Side-chain changes in an antibody Fv directed at a HEPN domain-containing protein

The binder, an antibody Fv, covers a helical surface of a HEPN domain-containing protein from Candidatus Gottesmanbacteria bacterium, where nonpolar side chains lie among polar and charged ones. All structures described here are predictions, and every outcome comes from computed assessment of the interface, not from measurement.

Target sequence: MNTYIALSSLAMDLDRVSIGLYRKSYKMADRFAEEALKRRREIDGKKVKPYIVKLLGDMERSLKSADNDRKAEDTLMYSTLFQNAALAIK

Starting Fv: VH: EVQLVESGGGLVQPGGSLRLSCAASGFTSSYYLMHWVRQAPGKGLEWVASILNLVDYISYADSVKGRFTISADTSKNTAYLQMNSLRAEDTAVYYCARIAFFRPGSGSAAAIAYWGQGTLVTVSS VL: DIQMTQSPSSLSASVGDRVTITCRASQSSGNLNLAWYQQKPGKAPKLLIYSATTLMSGVPSRFSGSRSGTDFTLTISSLQPEDFATYYCQQFNLLDPPTFGQGTKVELK

Predicted starting complex, target first:
């Protein structure tokens, strides 16, 4: 239950990062990147499949990237994958 | 500008091997969620294998498990399908196909949006 | 696995006809997405519609998709000569194996 909420919230925050980057609204993107990292810390790696743990690490690295065009596309992918993972738990 | 190009098909005897390649170009993202999909002559589309190149996520259709190996080389933007112990029923056009992610209004969605031209594999005595 | 039952297997139609193709998923899923593809002989499939109802850029507005529960519909409101092809539905749950319907061949009457 807590993991479902954390993954769903993470997915929503990453979608907003992606939107912010596509719109060049960098304050928005930075704000939701901070929220995403907060939600990431709420996810117990033992309660998700191993590939999700790897994706969480890759997502954290992506949020630190300076390549905004790649980051915008990658955060859309992470949002979609984590929402799918959340629904699989529910 | 986005392109997928398959290669490596051909004529092979039963029990033989082939290696298919799928070269990608024009993509912005570094991730690789890719499928091999085949179509036997006069038949429908059949999923064969999938790979997510960011992690060790790989899956196979039961009909090819143990005989086919999917892999990717991220530095070359290329995916591969190693096909061993080939059988007559493996005769098909093999497509590589890649997921795209979309934002329809709010939220996100995905679909297999990019397809190569296909490469023909014929397994015949 | 979610199986897709597509109907009809083939149909004959005239230019200008309204054509409806249906696809039924074997079960409902919160992640159930459906795509529609067009394939002409010797060519790769072309994505027409994703998320059941959203047209790809460059796809003519005569194509539409709809959903009711596990029933999905592709409609061509006024069939054109270039629309004679085979159409596939495809269930997409991102990390599960994609599954395709068996196809519907649309032929000139």
């Amino acid at each position: 239950m807590n993991t479902y909420i954390a993954l769903s919230s993470l997915a929503m925050d990453l979608d907003r990062v992606s939107i912010g980057l596509y719109r060049k609204s960098y304050k928005m993107a930075d704000r939701f990147a901070e929220e995403a990292l907060k939600r990431r810390r709420e996810i117990d790696g033992k309660k998700v499949k191993p590939y999700i743990v790897k994706l969480l690490g890759d997502m954290e690295r992506s949020l630190k990237s300076a390549d905004n065009d790649r980051k915008a596309e990658d955060t859309l992918m992470y949002s979609t994958l984590f929402q799918n993972a959340a629904l699989a738990i529910k | 500008e986005v392109q997928l190009v398959e290669s490596g098909g051909g004529l092979v005897q039963p029990g033989g091997s082939l290696r298919l390649s799928c070269a990608a170009s024009g993509f912005t993202s570094s991730y690789y969620l890719m499928h091999w999909v085949r179509q036997a002559p006069g038949k429908g589309l059949e999923w064969v294998a999938s790979i997510l190149n960011l992690v060790d996520y790989i899956s196979y259709a039961d009909s090819v498990k143990g005989r086919f190996t999917i892999s990717a080389d991220t530095s070359k933007n290329t995916a591969y399908l190693q096909m061993n112990s080939l059988r007559a029923e493996d005769t098909a056009v093999y497509y590589c196909a890649r997921i795209a992610f979309f934002r329809p209004g709010s939220g996100s969605a995905a679909a297999i949006a990019y397809w190569g031209q296909g490469t023909l594999v014929t397994v015949s005595s | 696995d979610i199986q897709m039952t597509q109907s009809p297997s083939s149909l004959s139609a005239s230019v200008g006809d309204r054509v409806t193709i249906t696809c039924r998923a074997s079960q409902s899923s919160g992640n159930l997405n459906l795509a529609w593809y067009q394939q002409k002989p010797g060519k790769a499939p072309k994505l027409l519609i994703y998320s059941a109802t959203t047209l790809m850029s460059g796809v003519p507005s005569r194509f539409s998709g709809s959903r009711s529960g596990t029933d999905f519909t592709l409609t061509i409101s006024s069939l054109q000569p270039e629309d004679f092809a085979t159409y596939y539905c495809q269930q997409f749950n991102l990390l599960d194996p994609p599954t395709f319907g068996q196809g519907t061949k649309v032929e000139l009457k």

Numbering is sequential along each chain and follows no antibody scheme. Binder residues are labelled heavy-chain or light-chain, and all others belong to the target. Each variant is compared with the parent sequence, meaning the best design up to that point.

Changing heavy-chain tyrosine 31 to valine, in CDR-H1, is predicted to be tolerated. Both side chains rest against target Met77, so that contact does not appear to need a ring. Heavy-chain Ser30 loses its contact with Arg70, and the change is not kept.

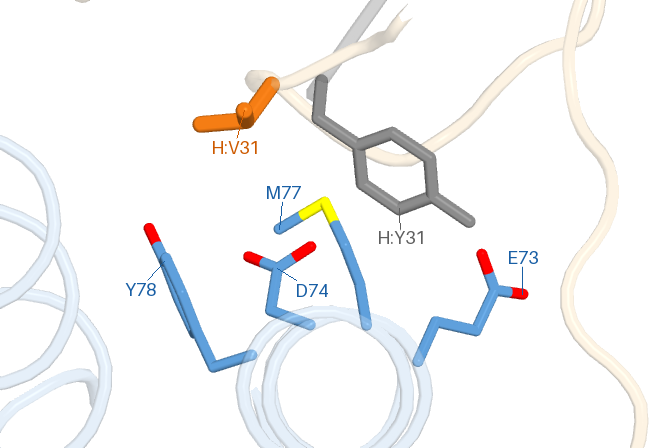
Heavy-chain tyrosine 31 to valine near target Asp74, Met77 and Tyr78, with the old side chain gray, the new one orange and target residues blue. Here and below, any dashes link polar atoms that lie close in one sampled model; the text goes by what most predictions agree on, which may be fewer bonds.

With light-chain glycine 30 to lysine and light-chain leucine 95 to arginine, predicted affinity falls. The CDR-L1 lysine lies against target Lys90. The CDR-L3 arginine retains the leucine's contact with Tyr51 but leaves Leu81 and approaches Lys49, while light-chain Asn93 loses its hydrogen bond to Asn84. Charge repulsion and lost nonpolar contact are both plausible causes.

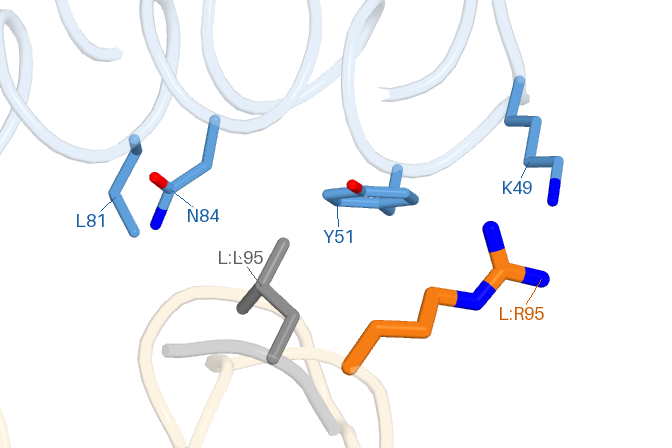
Light-chain leucine 95 to arginine, with target Lys49, Tyr51 and Leu81.

A variant combining heavy-chain aspartate 56 to leucine with light-chain leucine 94 to tyrosine scores about level with the parent sequence and is not adopted. CDR-H2 gives up a salt bridge to target Lys54, and the CDR-L3 tyrosine keeps contact with Leu81 and Asn84 but not Thr80. Heavy-chain Phe101 now reaches Leu81. The salt bridge may contribute little, or its loss may be offset.

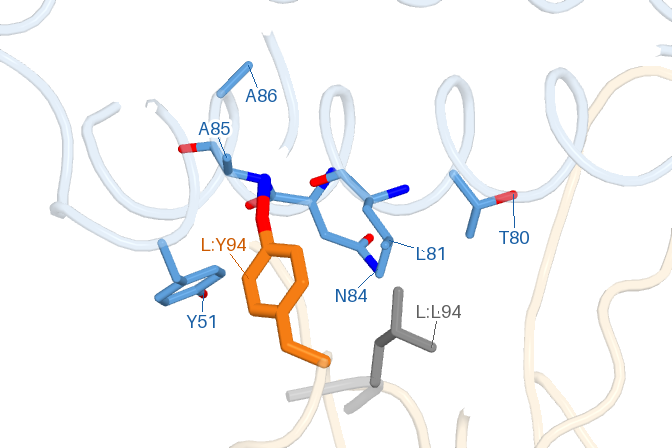
Light-chain leucine 94 to tyrosine, with target Thr80, Leu81 and Asn84.

Heavy-chain tyrosine 31 to phenylalanine, together with heavy-chain tyrosine 57 to serine, leaves predicted affinity essentially unchanged. The phenylalanine still meets target Met77, and the CDR-H2 serine gives up only a glancing contact with Tyr51. Elsewhere, gains such as a backbone hydrogen bond between heavy-chain Leu54 and Lys54 accompany losses at Arg70 and Asn84. The parent sequence stays.

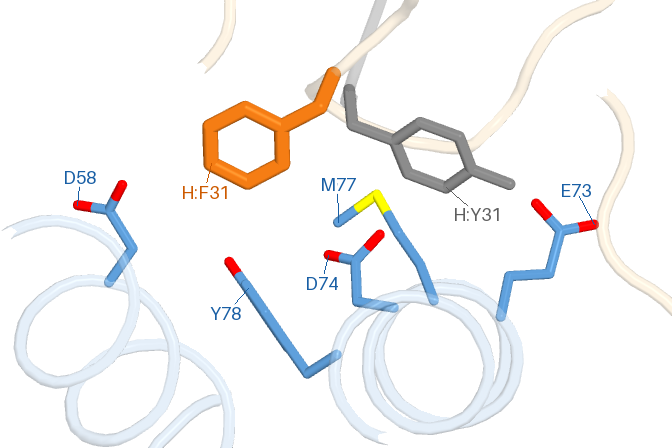
Heavy-chain tyrosine 31 to phenylalanine, with target Asp58, Asp74 and Met77.

On its own, light-chain leucine 94 to lysine is predicted to be damaging. The leucine sits against target Thr80, Leu81 and Asn84, whereas the lysine abandons these residues and lies near the positive Lys49. The hydrogen bond from light-chain Asn93 to Asn84 also disappears. Since the variant with tyrosine here is tolerated, the site seems to prefer a bulky, uncharged side chain.

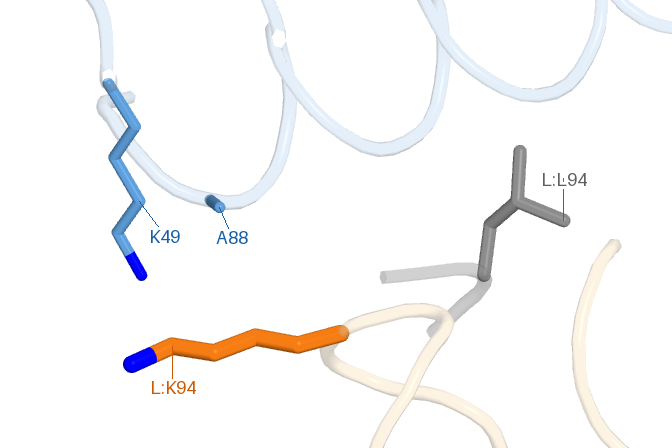
Light-chain leucine 94 to lysine, with target Lys49 and Ala88 and the old binder superimposed on the new pose.

The next variant carries heavy-chain serine 30 to asparagine, heavy-chain valine 55 to glutamate, heavy-chain glycine 107 to histidine and light-chain leucine 94 to serine, and it scores below the parent sequence. Beforehand, heavy-chain Ser30 contacts target Arg70, heavy-chain Val55 contacts Lys54 and Leu55, and heavy-chain Gly107 has no consistent partner. The variant cannot be placed reliably on the target, so its contacts are unknown. Replacing the nonpolar valine and leucine with polar residues may contribute.

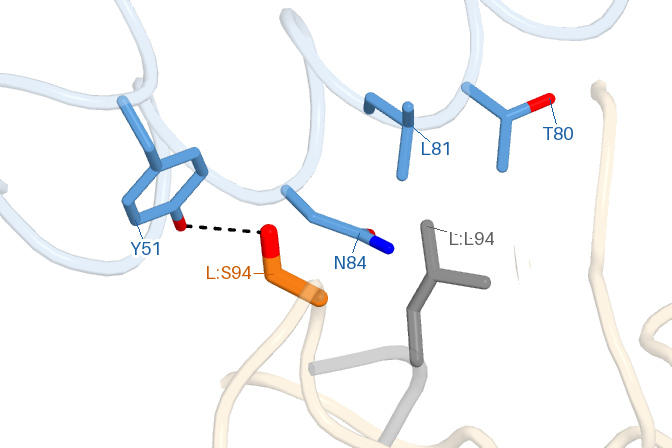
Light-chain leucine 94 to serine, with target Thr80, Leu81 and Asn84.

A set of heavy-chain changes, leucine 54 to methionine, valine 55 to arginine, phenylalanine 101 to tyrosine and glycine 107 to asparagine, is predicted to destabilize the complex severely. In the parent sequence, heavy-chain Leu54 touches target Met77, and heavy-chain Phe101 in CDR-H3 covers Leu76, Met77 and Thr80. The variant's placement is again uncertain. An arginine beside Lys54 or a hydroxyl on a largely nonpolar patch could be costly, but neither is tested alone.

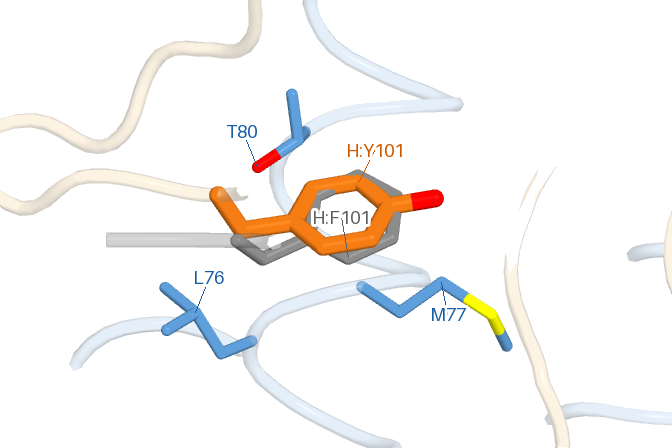
Heavy-chain phenylalanine 101 to tyrosine, with target Leu76, Met77 and Thr80.

Changing heavy-chain tyrosine 31 to arginine is predicted to be advantageous. The arginine preserves the contact with target Met77 and adds salt bridges to Asp58 and Asp74 and a hydrogen bond to Tyr78, although heavy-chain Ser30 loses touch with Arg70. Arginine can lay its aliphatic stem along a methionine while its charged tip reaches carboxylates. Tyrosine, valine and phenylalanine supply only the Met77 contact, so the polar bonds probably explain the gain. This variant becomes the parent sequence.

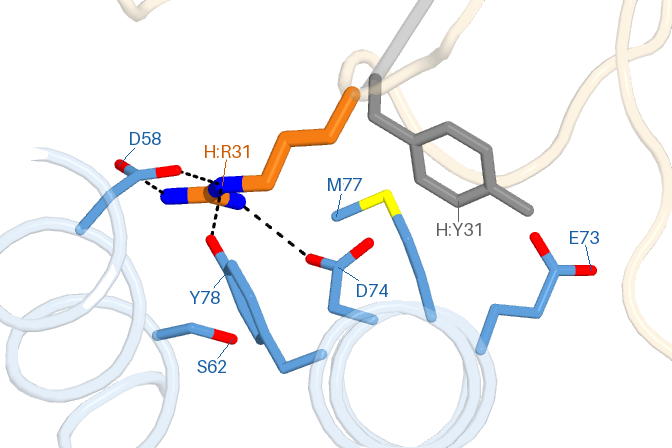
Heavy-chain tyrosine 31 to arginine, with target Asp58, Asp74, Met77 and Tyr78.

When heavy-chain valine 55 to lysine is paired with heavy-chain alanine 110 to isoleucine, predicted affinity falls sharply. The CDR-H2 valine lies against target Lys54 and Leu55, and the CDR-H3 alanine grazes Thr80, but no dependable structure shows their replacements. The lysine may be repelled by Lys54, or the isoleucine may crowd the interface. Every variant with a charge at heavy-chain position 55 scores below its parent sequence, though each carries other changes.

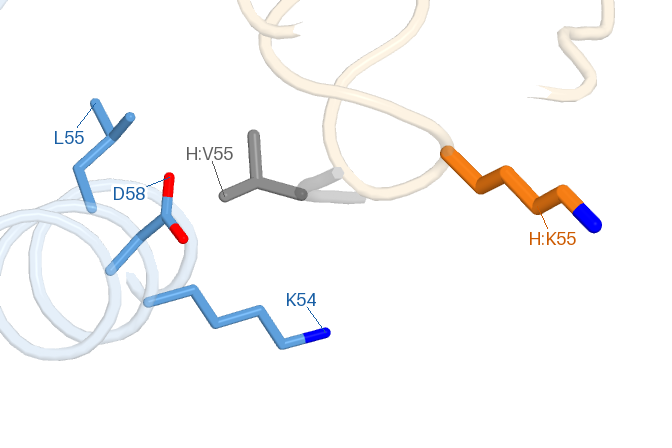
Heavy-chain valine 55 to lysine, with target Lys54, Leu55 and Asp58 and the variant superimposed on the earlier design's pose.

For heavy-chain arginine 103 to leucine with light-chain proline 98 to alanine, predicted affinity is lower. The CDR-H3 arginine forms a salt bridge with target Asp15, hydrogen-bonds to Ser18 and leans on Ile19. The leucine trades these for contacts with Tyr22 and Leu76, and heavy-chain Ser108 loses its hydrogen bond to Thr80. The missing polar bonds are the likelier cause, although light-chain position 98, which engages the target in neither form, could influence loop shape.

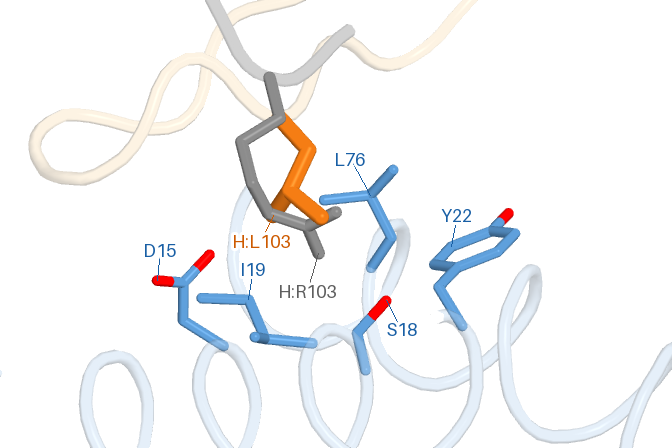
Heavy-chain arginine 103 to leucine, with target Asp15, Ser18, Ile19, Tyr22 and Leu76.

Together, heavy-chain leucine 54 to valine and heavy-chain alanine 109 to valine are predicted to stabilize the complex. In the current parent sequence the CDR-H2 leucine has no lasting target contact, whereas the shorter valine settles against Asp58. Heavy-chain position 109, in CDR-H3, only brushes Thr80 before and after. A closer fit at Asp58 may account for the gain, but the effects are not separated. Both changes are carried forward.

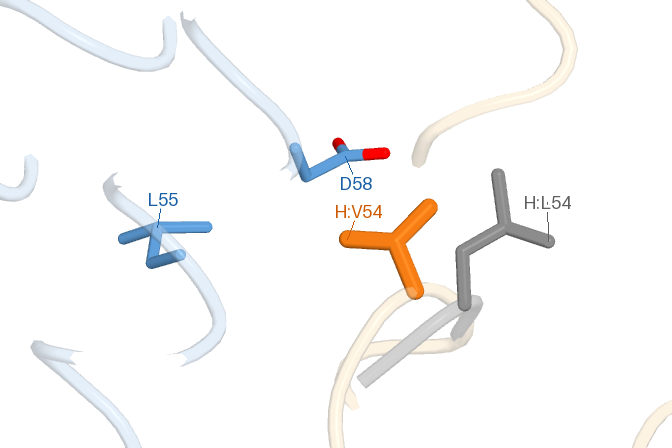
Heavy-chain leucine 54 to valine, with target Leu55 and Asp58.

A variant with heavy-chain serine 29 to glycine, heavy-chain serine 30 to tyrosine, heavy-chain phenylalanine 101 to leucine and light-chain leucine 95 to valine scores far below the parent sequence. The CDR-H1 serines, which at this stage hydrogen-bond to target Arg70, Glu73 and Asp74, give way to residues that hardly engage the surface. Heavy-chain Leu101 fails to reach Met77, and light-chain Val95 fails to reach Leu81. A new salt bridge between light-chain Asp96 and Lys49 apparently cannot repay such widespread losses.

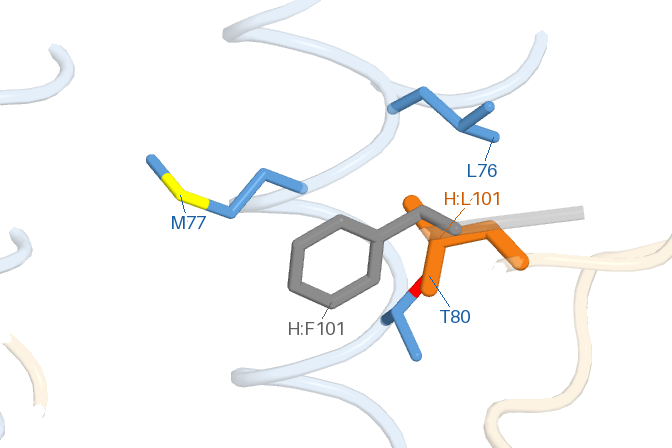
Heavy-chain phenylalanine 101 to leucine, with target Leu76, Met77 and Thr80.

Heavy-chain threonine 28 to asparagine, combined with heavy-chain serine 29 to aspartate, is predicted to be highly damaging. The threonine lies along target Asp69, Arg70 and Glu73, while the asparagine offers only a hydrogen bond to Glu73. The aspartate gains a salt bridge to Arg70 but loses the serine's hydrogen bonds and puts negative charge beside Asp74, against which heavy-chain Arg31 no longer fits closely. Repulsion and a looser CDR-H1 fit probably outweigh the new bridge.

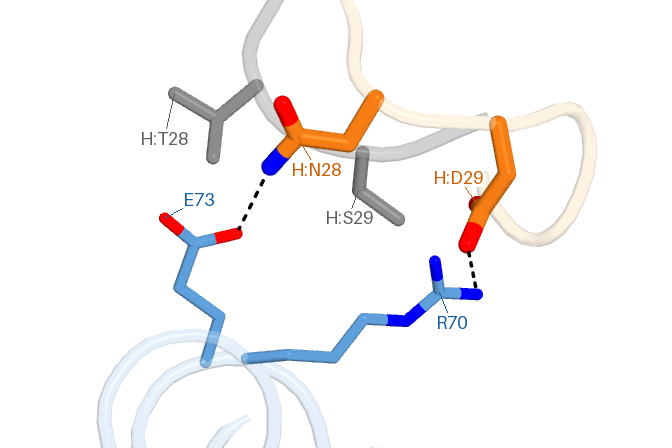
Heavy-chain serine 29 to aspartate and threonine 28 to asparagine, with target Arg70 and Glu73 and the old binder superimposed on the new pose.

With heavy-chain phenylalanine 102 to tyrosine, heavy-chain proline 104 to threonine, light-chain glycine 30 to tyrosine and light-chain leucine 34 to phenylalanine, predicted affinity rises. Light-chain Tyr30 covers target Leu87 and Ala88, a nonpolar patch that glycine has no side chain to fill. Heavy-chain position 102 still only skims Leu76, and the other changed positions make no regular target contact. The new CDR-L1 tyrosine is the most visible explanation, though indirect effects of the others remain possible. All four changes enter the parent sequence.

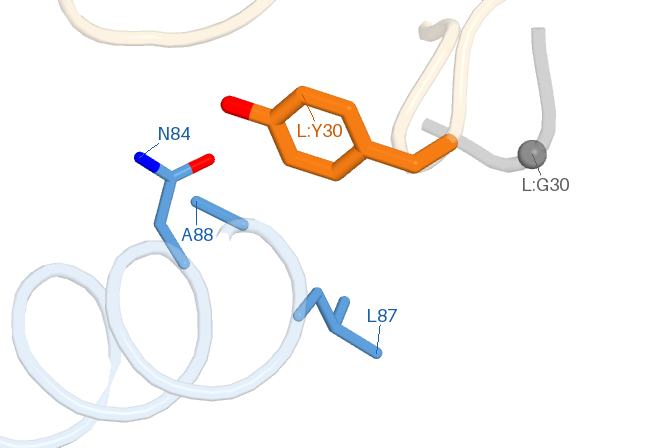
Light-chain glycine 30 to tyrosine, with target Asn84, Leu87 and Ala88.

Combining heavy-chain phenylalanine 101 to leucine, heavy-chain serine 108 to glutamate, light-chain asparagine 93 to tyrosine and light-chain leucine 94 to phenylalanine is predicted to destabilize the complex greatly. Heavy-chain Leu101 and light-chain Phe94 keep their predecessors' partners, and light-chain Tyr93 rests on target Asn84. The CDR-H3 glutamate, however, forfeits the serine's hydrogen bond to Thr80 and lies against Leu76, close to the negative Asp15. That repulsion is a plausible cause, although contacts from heavy-chain Thr28 to Arg70 and heavy-chain Val54 to Asp58 also suffer. The parent sequence is retained.

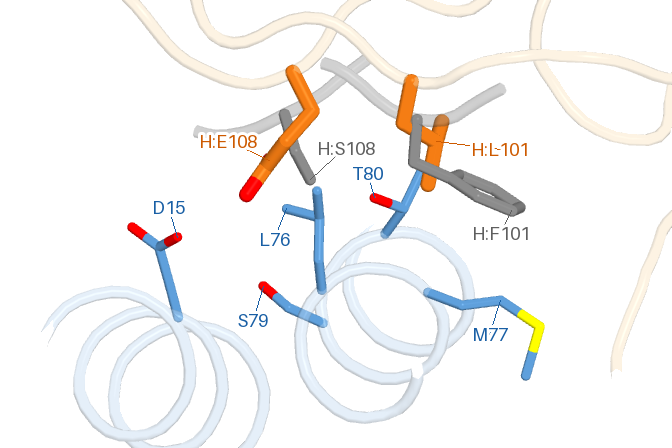
Heavy-chain serine 108 to glutamate and phenylalanine 101 to leucine, with target Asp15, Leu76, Met77 and Thr80.

The best design overall carries heavy-chain Arg31, Val54, Tyr102, Thr104 and Val109 with light-chain Tyr30 and Phe34. Its predicted affinity is far higher than that of the starting Fv, and its interface is modelled with confidence.

Final Fv: VH: EVQLVESGGGLVQPGGSLRLSCAASGFTSSRYLMHWVRQAPGKGLEWVASILNVVDYISYADSVKGRFTISADTSKNTAYLQMNSLRAEDTAVYYCARIAFYRTGSGSVAAIAYWGQGTLVTVSS VL: DIQMTQSPSSLSASVGDRVTITCRASQSSYNLNFAWYQQKPGKAPKLLIYSATTLMSGVPSRFSGSRSGTDFTLTISSLQPEDFATYYCQQFNLLDPPTFGQGTKVELK

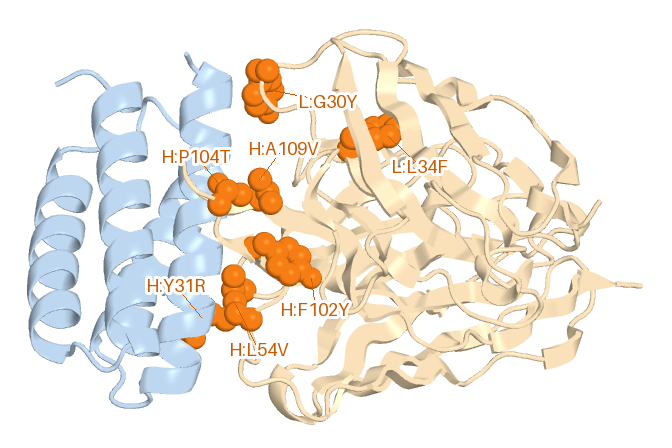
The whole final complex, with the target pale blue, the binder pale orange and side chains that differ from the start as orange spheres.

For this target, the predictions favor nonpolar cover along the helix from Leu76 to Ala88, supplied by heavy-chain Phe101 and light-chain Leu94, Leu95 and Tyr30. They also favor arginines facing the target's aspartates, at heavy-chain position 31 for Asp58 and Asp74 and at heavy-chain position 103 for Asp15. Small hydroxyl-bearing residues appear to suit heavy-chain positions 28, 29 and 108, and compact valines suit heavy-chain positions 54 and 55. Only heavy-chain position 31 and light-chain position 94 are tested in isolation, so the other preferences are inferred from grouped changes. The predictions disfavor positive charge near target Lys49, Lys54 or Lys90, negative charge near Asp15 or Asp74, any charge at heavy-chain position 55, and changes that give up the CDR-H1 hydrogen bonds or the nonpolar contact with Met77 and Leu81.